The target is a bacterial DUF4258 domain-containing protein: MVRYIYLTNYIAKIIKKLYIDLVSPIDFKSTKLNRDEAKKLISKIMTFFPGNIYFSRHSIQELRNDSLSTIDALNLLKSHDSKIHDEGELINGSFRYRLETSNILLVVAFREDGKGLTVITAWDKRKRTGEKT

Our starting nanobody, numbered sequentially along its chain, is: QVQLVESGGGSVQAGGSLRLSCAASGSTFSSLAFGWYRQAPGKQRELVAAIISGGSTWYADFVKGRFTISRDNAKNTVYLQMNSLKPEDTAVYYCKAADGENVFSLDGYGYWGQGTQVTVSS

Here is the predicted structure of the unmutated complex.
């Protein structure tokens, strides 16, 4: 009985691995997206996976320094007026994207499965442009 | 460590109202952010509304002004007032809490309650 159970489990692991290898989903963490693709993916995430937005400690601190909140960042992610500044930039094994309005900039990276994102940093461009005293 | 207990669920007719409560213990309540999530059978858990430690709120688009999240720091409790309920609002509703503002991720660090059932009949 134990030998049969081990063999059945071993075969199931092999079949699952073969299926996963045959279905090669895009790894959105390491695949470069252009501006339109990145904007569309953000829109899909905000529409279908709004519970998959992670804020780094650094991004929360930077928002607070500018008297902003994660709510302000979420509103920018949903905004039709926001634009991807550049195509993705590879940093430490993941592509990062700059999403901005005239007032706020976010740097984001997509989760591997494209169903979430991390806000890596954020700031109010008005408060940081042209160093004040 | 934070413990969360949801209550206030039940059965109502379409167009009715319910008020969900999430009582929190085990940490400084005022420093926590809270989110209400829901999960219908066969669907993924989805964010409904959130309130951060500063009191700012966020709502999913499907709420369309029908739900209101609030917090009472004196009672260590977060509420979800649900009005104009529809059958599609039928789900188990979960409270999530996190230090800081990270209640916008299912995979993120945080604490979950066990959930309360809301059933809306036509």
């Amino acid at each position: 009985m134990v030998r049969y159970i081990y063999l059945t489990n071993y075969i199931a692991k092999i079949i699952k691995k073969l299926y996963i290898d045959l279905v090669s989903p895009i790894d959105f963490k390491s695949t470069k997206l252009n501006r339109d693709e990145a904007k569309k993916l953000i829109s899909k995430i905000m529409t279908f996976f709004p519970g998959n937005i992670y804020f780094s400690r650094h991004s929360i601190q930077e928002l607070r320094n500018d008297s902003l909140s994660t709510i302000d960042a979420l509103n920018l992610l949903k905004s039709h007026d926001s634009k991807i500044h550049d195509e993705g930039e590879l940093i430490n094994g993941s592509f990062r994207y700059r999403l901005e309005t005239s007032n706020i900039l976010l740097v984001v990276a997509f989760r591997e499965d494209g169903k979430g994102l991390t806000v890596i940093t954020a700031w109010d461009k008005r408060k940081r442009t042209g160093e004040k005293t | 460590q934070v413990q969360l207990v949801e209550s206030g669920g039940g059965s109502v007719q379409a167009g009715g109202s319910l008020r969900l409560s999430c009582a929190a213990s085990g940490s400084t309540f005022s420093s926590l952010a809270f989110g209400w999530y829901r999960q219908a059978p066969g669907k993924q858990r989805e964010l409904v509304a959130a309130i951060i430690s500063g009191g700012s709120t966020w709502y999913a688009d499907f709420v369309k002004g029908r739900f209101t999240i609030s917090r009472d720091n004196a009672k260590n409790t977060v509420y979800l007032q649900m009005n104009s309920l529809k059958p599609e609002d039928t789900a188990v509703y979960y409270c999530k809490a996190a230090d800081g503002e990270n209640v916008f991720s299912l995979d993120g660090y945080g604490y979950w309650g066990q959930g309360t059932q809301v059933t809306v009949s036509s």

Every structure and effect we discuss comes from prediction, not measurement.

We begin with S56D/F104W. The binder's S56, in CDR2, grazes target I71. F104, in CDR3, pairs its backbone with target N52 and I53 and rests against I53, F55, T70, I71 and L74. Binding after these changes is predicted to be stronger. W104 keeps those contacts and adds a hydrogen bond to T70, while D56 still only grazes I71. Tryptophan may suit this greasy patch, though we cannot separate the two changes. This becomes our working design.

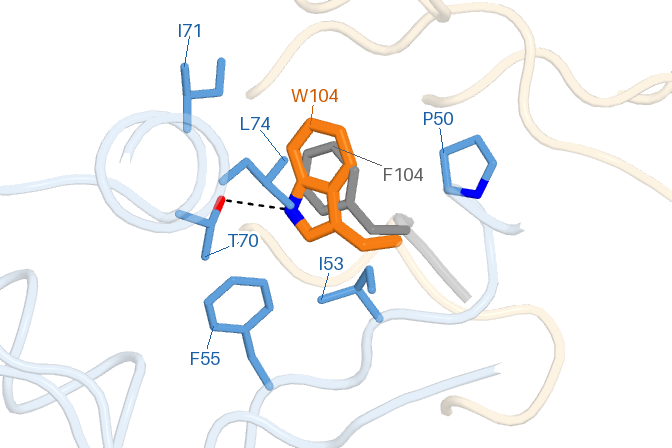
F104W beside target I53, F55, T70, I71 and L74, with the old side chain gray, the new one orange and the target's residues blue. Each close-up shows one of several predicted models, with close polar atoms joined by dashes; the text goes by what most predictions agree on, which may be fewer bonds.

Next comes T57R/G100F. T57 brushes target I71, and G100 has no steady partner. In silico, this pair should sharply lower affinity. No reliable pose emerges, so contacts cannot tell us why, and we set it aside.

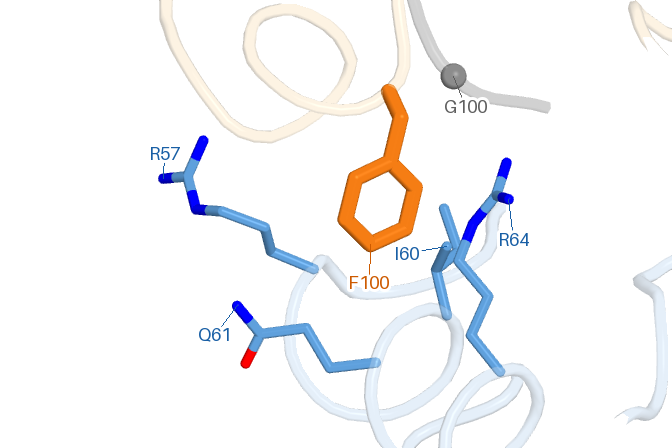
G100F laid onto the earlier pose, near target R57, I60, Q61 and R64.

Now take L106V, in CDR3, where leucine makes a backbone hydrogen bond with target G51. As a result of this change, predicted affinity increases. Valine keeps that bond, and the binder's E101 loses a salt bridge to target R64, so the contacts don't explain the gain. We carry V106 forward.

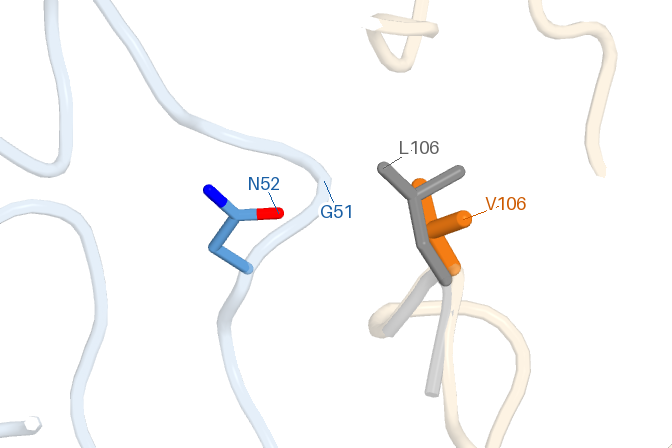
L106V beside target G51 and N52.

Consider I52S/W58F/V103F/W104F. In CDR2, I52 leans on target I71, and W58 on P50 and L74. V103 has no steady contact, and W104 covers the greasy patch. Modelled binding after these changes is stronger. F58 adds target M46 and K78 to its neighbors, and F103 takes up I71 as S52 eases off. F104 stays on the patch but loses I71, its backbone pairing and the bond to T70. The rings may fit better this way, though no single change earns the credit. We keep all four.

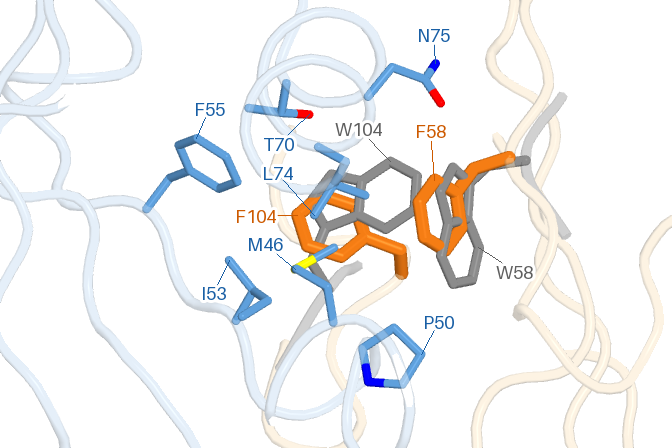
W104F and W58F among target M46, P50, I53, F55, T70 and L74.

The next mutant is V106E. Valine touches target G51 and bonds to its backbone. In silico, this should leave affinity about where it is. E106 pairs with the backbone of target F55 instead, lying against F55 and S56. A main-chain bond needs no particular side chain, which may explain the tolerance. We stay with valine.

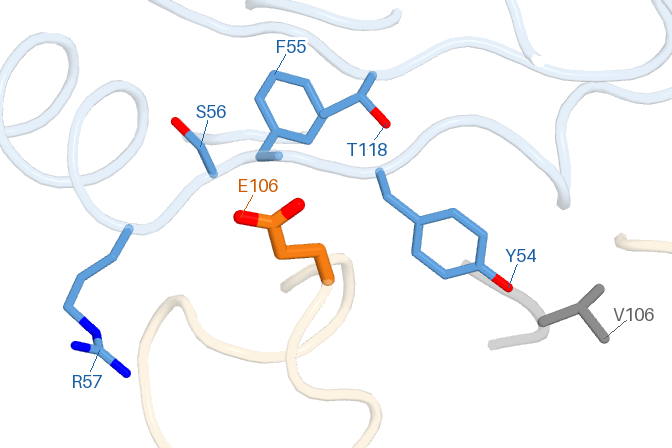
V106E near target Y54, F55 and S56, with the old binder laid onto the new pose.

We turn to S52F/F104Y. S52 skims target I71, and F104 sits on I53, F55, T70 and L74. With these changes, predicted affinity falls steeply, and the complex cannot be placed with confidence. Both add bulk, so crowding is possible, but that is a guess. Neither is kept.

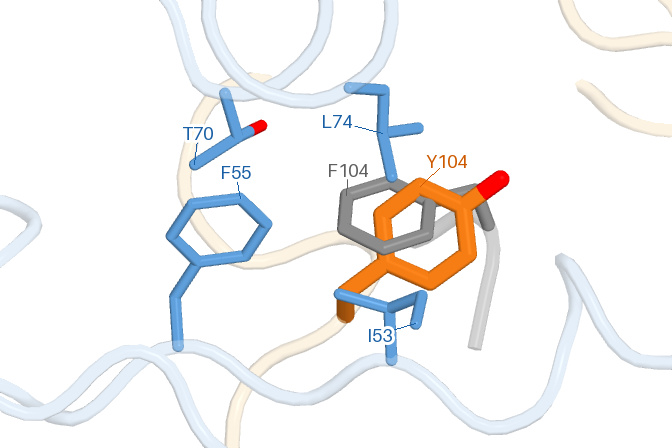
F104Y laid onto the earlier pose, by target I53, F55, T70 and L74.

What about Y59Q/N102L? Y59 bonds through its backbone to target K78, while N102 touches Y54 and F55 and bonds to the F55 backbone. Computed binding is about the same. Q59 preserves the bond to K78, and L102 has no steady contact, which suggests that asparagine's contacts are dispensable. The working design stands.

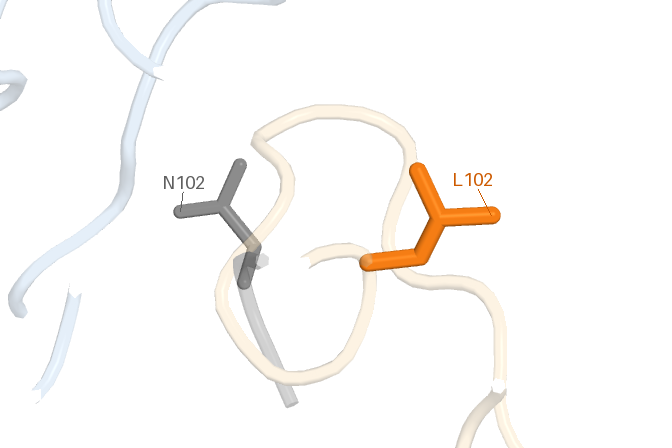
N102L, with the old binder laid onto the new pose and no target residue near enough to draw.

Now we try D56Y/N102L/S105T/V106K. D56 lies on target I71, near the like charge of D72. N102 touches Y54 and F55, S105 bonds to the I53 backbone, and V106 to that of G51. In silico, the set should lower affinity. Y56 stays on I71, but L102 and T105 make only glancing contact, and K106 rests on Y54 without a backbone bond. Losing these CDR3 hydrogen bonds may be the cost, even though F104 gains one to F55. We discard the set.

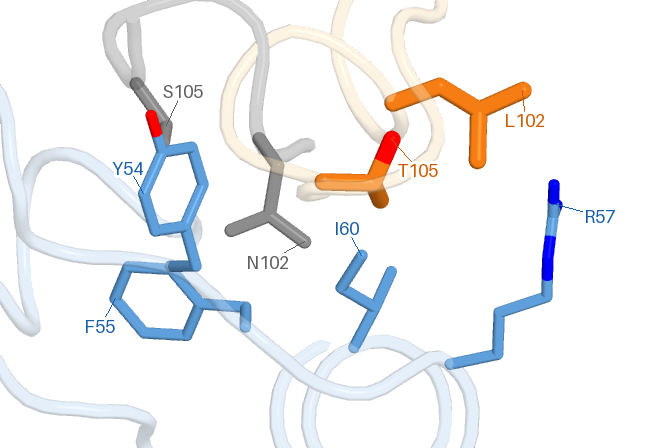
N102L and S105T near target Y54, F55, R57 and I60, with the old binder laid onto the new pose.

Then comes D56S/N102R. Again, D56 sits on target I71 close to D72, and N102 against Y54 and F55. As a result of these changes, expected affinity increases. S56 hydrogen-bonds to D72, while R102 merely grazes I60. The binder's A50 and S52 settle onto I71, and F104 pairs with the F55 backbone. Trading repulsion for a hydrogen bond plausibly helps, although serine is not tested alone. This is our new working design.

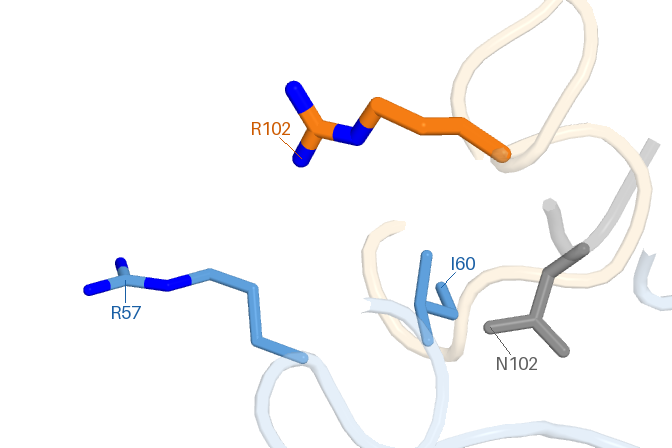
N102R near target R57 and I60, with the old binder laid onto the new pose.

Next is F58L/Y59H/R102D/F104V. F58 contacts target M46, P50, L74 and K78, Y59 bonds to K78, and R102 grazes I60. F104 pairs with F55 and covers T70, I71 and L74. Predicted binding is far weaker, with no trustworthy pose. Removing two well-packed rings is a likely cause, and we keep none of this.

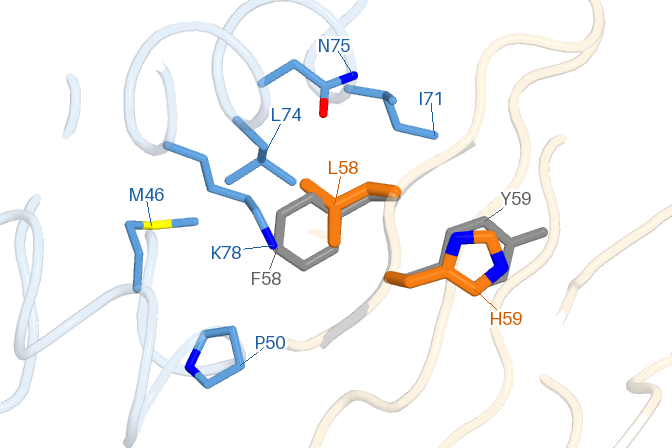
F58L and Y59H near target M46, P50, L74 and K78.

Take F58I on its own, replacing the ring that meets target M46, P50, L74 and K78. In silico, it should greatly lower affinity. Isoleucine touches I71, L74 and K78 but no longer M46 or P50. Being hydrophobic is apparently not enough: this site seems to need a ring's reach. F58 stays.

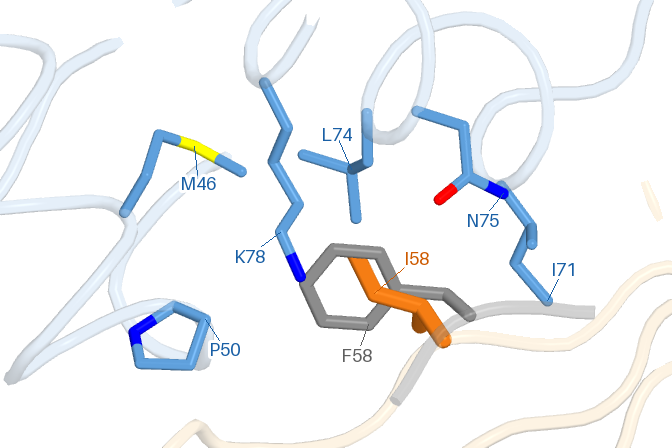
F58I among target M46, P50, I71, L74 and K78.

We move to F104Y/V106D. Both old residues now pair with the target's F55 backbone, F104 also covering T70, I71 and L74, and V106 touching Y54 and S56. With this pair, modelled affinity decreases. The backbone bonds survive, but Y104 trades T70 for I53, and D106 loses Y54 and S56. More polar side chains may pack less well here, so we pass on both.

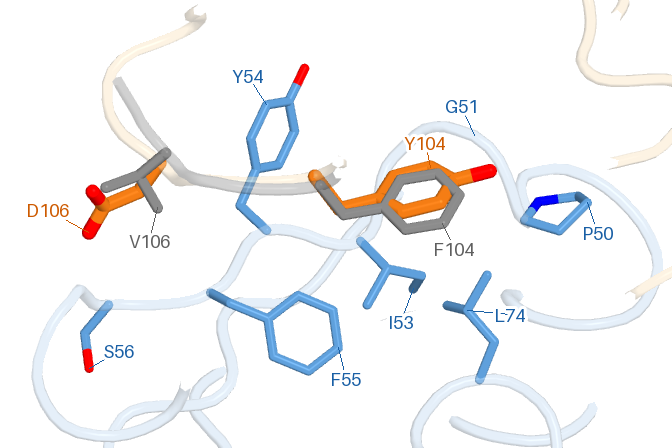
F104Y and V106D along target I53, Y54, F55, S56 and L74.

Now consider S52I/F104E. S52 rests on target I71, and F104 on F55, T70, I71 and L74. Binding is predicted to be much weaker, and no dependable pose appears. Isoleucine occupied position 52 in earlier designs, so suspicion falls on putting a charge against a greasy surface. We drop the pair.

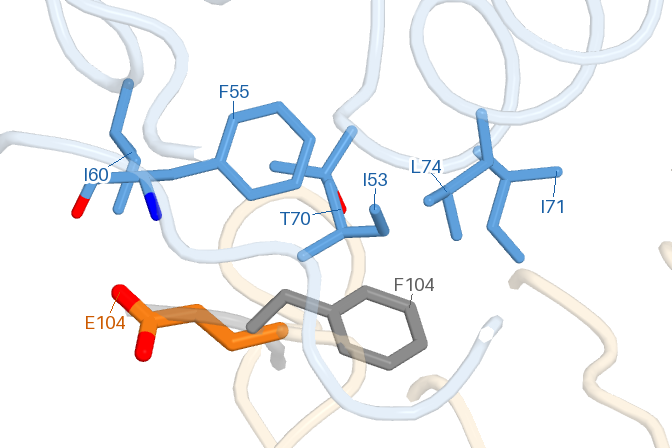
F104E by target I53, F55, T70, I71 and L74.

Here is A50Y, where the CDR2 alanine lies against target I71. In silico, this should cut affinity severely. Tyrosine still touches I71, but the binder's S52 loses it, and S56 and T57 lose their hydrogen bonds to target D72 and N75. The large ring probably props CDR2 away from the helix. We keep alanine.

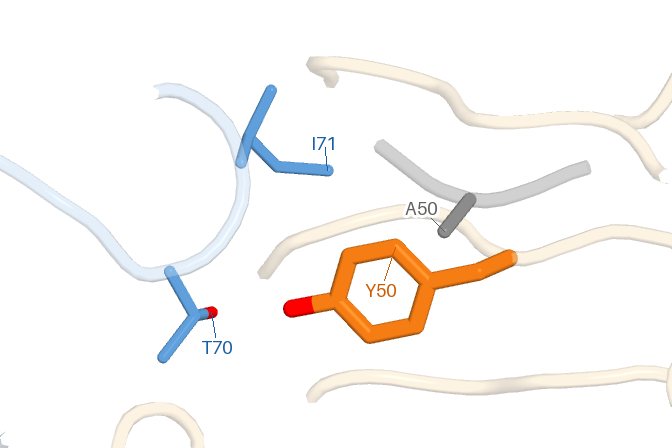
A50Y beside target T70 and I71.

Next, S52Y/S56N. S52 touches target I71, and S56 bonds to D72. As a result of these changes, computed affinity drops steeply. Both new residues contact S69 and I71, but the D72 bond is gone, and the binder's A50 and F104 lose I71. Extra bulk again seems to spoil a close fit, so the serines stay.

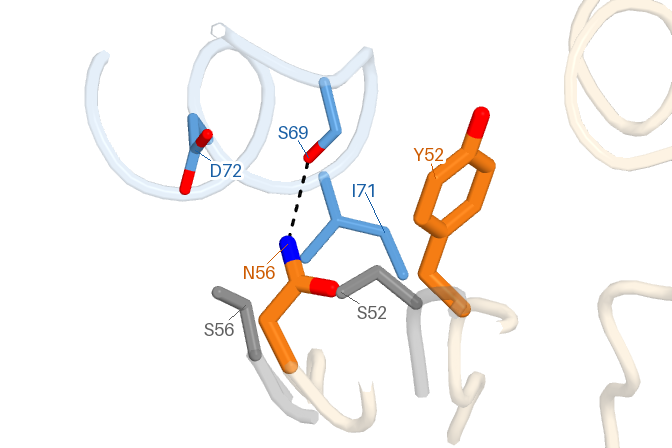
S56N and S52Y beside target S69, I71 and D72.

We come to Y59G/F104Y/S105R/V106I. Y59 bonds to target K78, S105 skims Y54, F55 and I60, and F104 and V106 pair with F55 while packing around it. Expected binding is far weaker. G59 keeps its bond, R105 touches Y54, and Y104 bonds to T70 but loses L74. Both backbone pairings with F55 vanish, and I106 has no steady contact. CDR3 probably slips off the target's strand, and we reject this mutant.

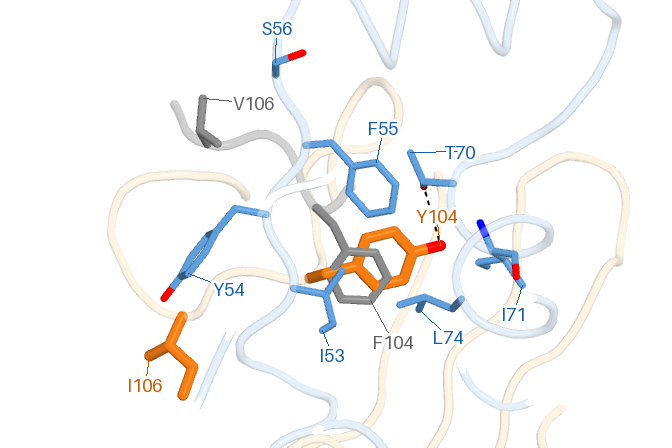
F104Y and V106I near target Y54, F55, S56, T70, I71 and L74.

The best design overall is therefore the one we reach with D56S/N102R. It differs from the start by I52S/W58F/N102R/V103F/L106V, has a confidently modelled interface, and is predicted to bind far more strongly.

Its sequence is: QVQLVESGGGSVQAGGSLRLSCAASGSTFSSLAFGWYRQAPGKQRELVAAISSGGSTFYADFVKGRFTISRDNAKNTVYLQMNSLKPEDTAVYYCKAADGERFFSVDGYGYWGQGTQVTVSS

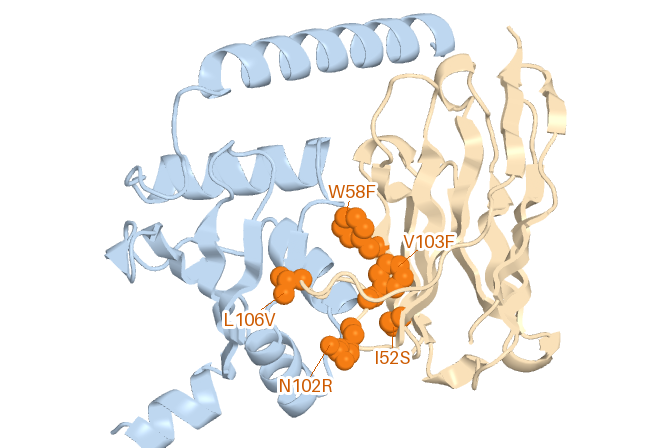
The final complex, with the target pale blue, the binder pale orange and side chains that differ from the start as orange spheres.

So what does this target want? The predictions favor a phenylalanine at binder position 58, reaching target M46, P50, L74 and K78, and another at 104, over F55, T70, I71 and L74. They favor backbone pairing from 104 and 106 to the target's F55 strand, with valine at 106 and glutamate tolerated in one setting. Against the helix carrying I71 and D72, they favor small residues: alanine at 50 and serines at 52 and 56. Around this core, the binder's L47 touches target P50 and G51, T57 and Y59 make backbone bonds to N75 and K78, and D61 forms a salt bridge with K78.

The clearest things to avoid are a bulky ring at 50 and isoleucine in place of the ring at 58. Aromatics at 52, and tyrosine, valine or glutamate at 104, also fare poorly in the predictions, though always alongside other changes.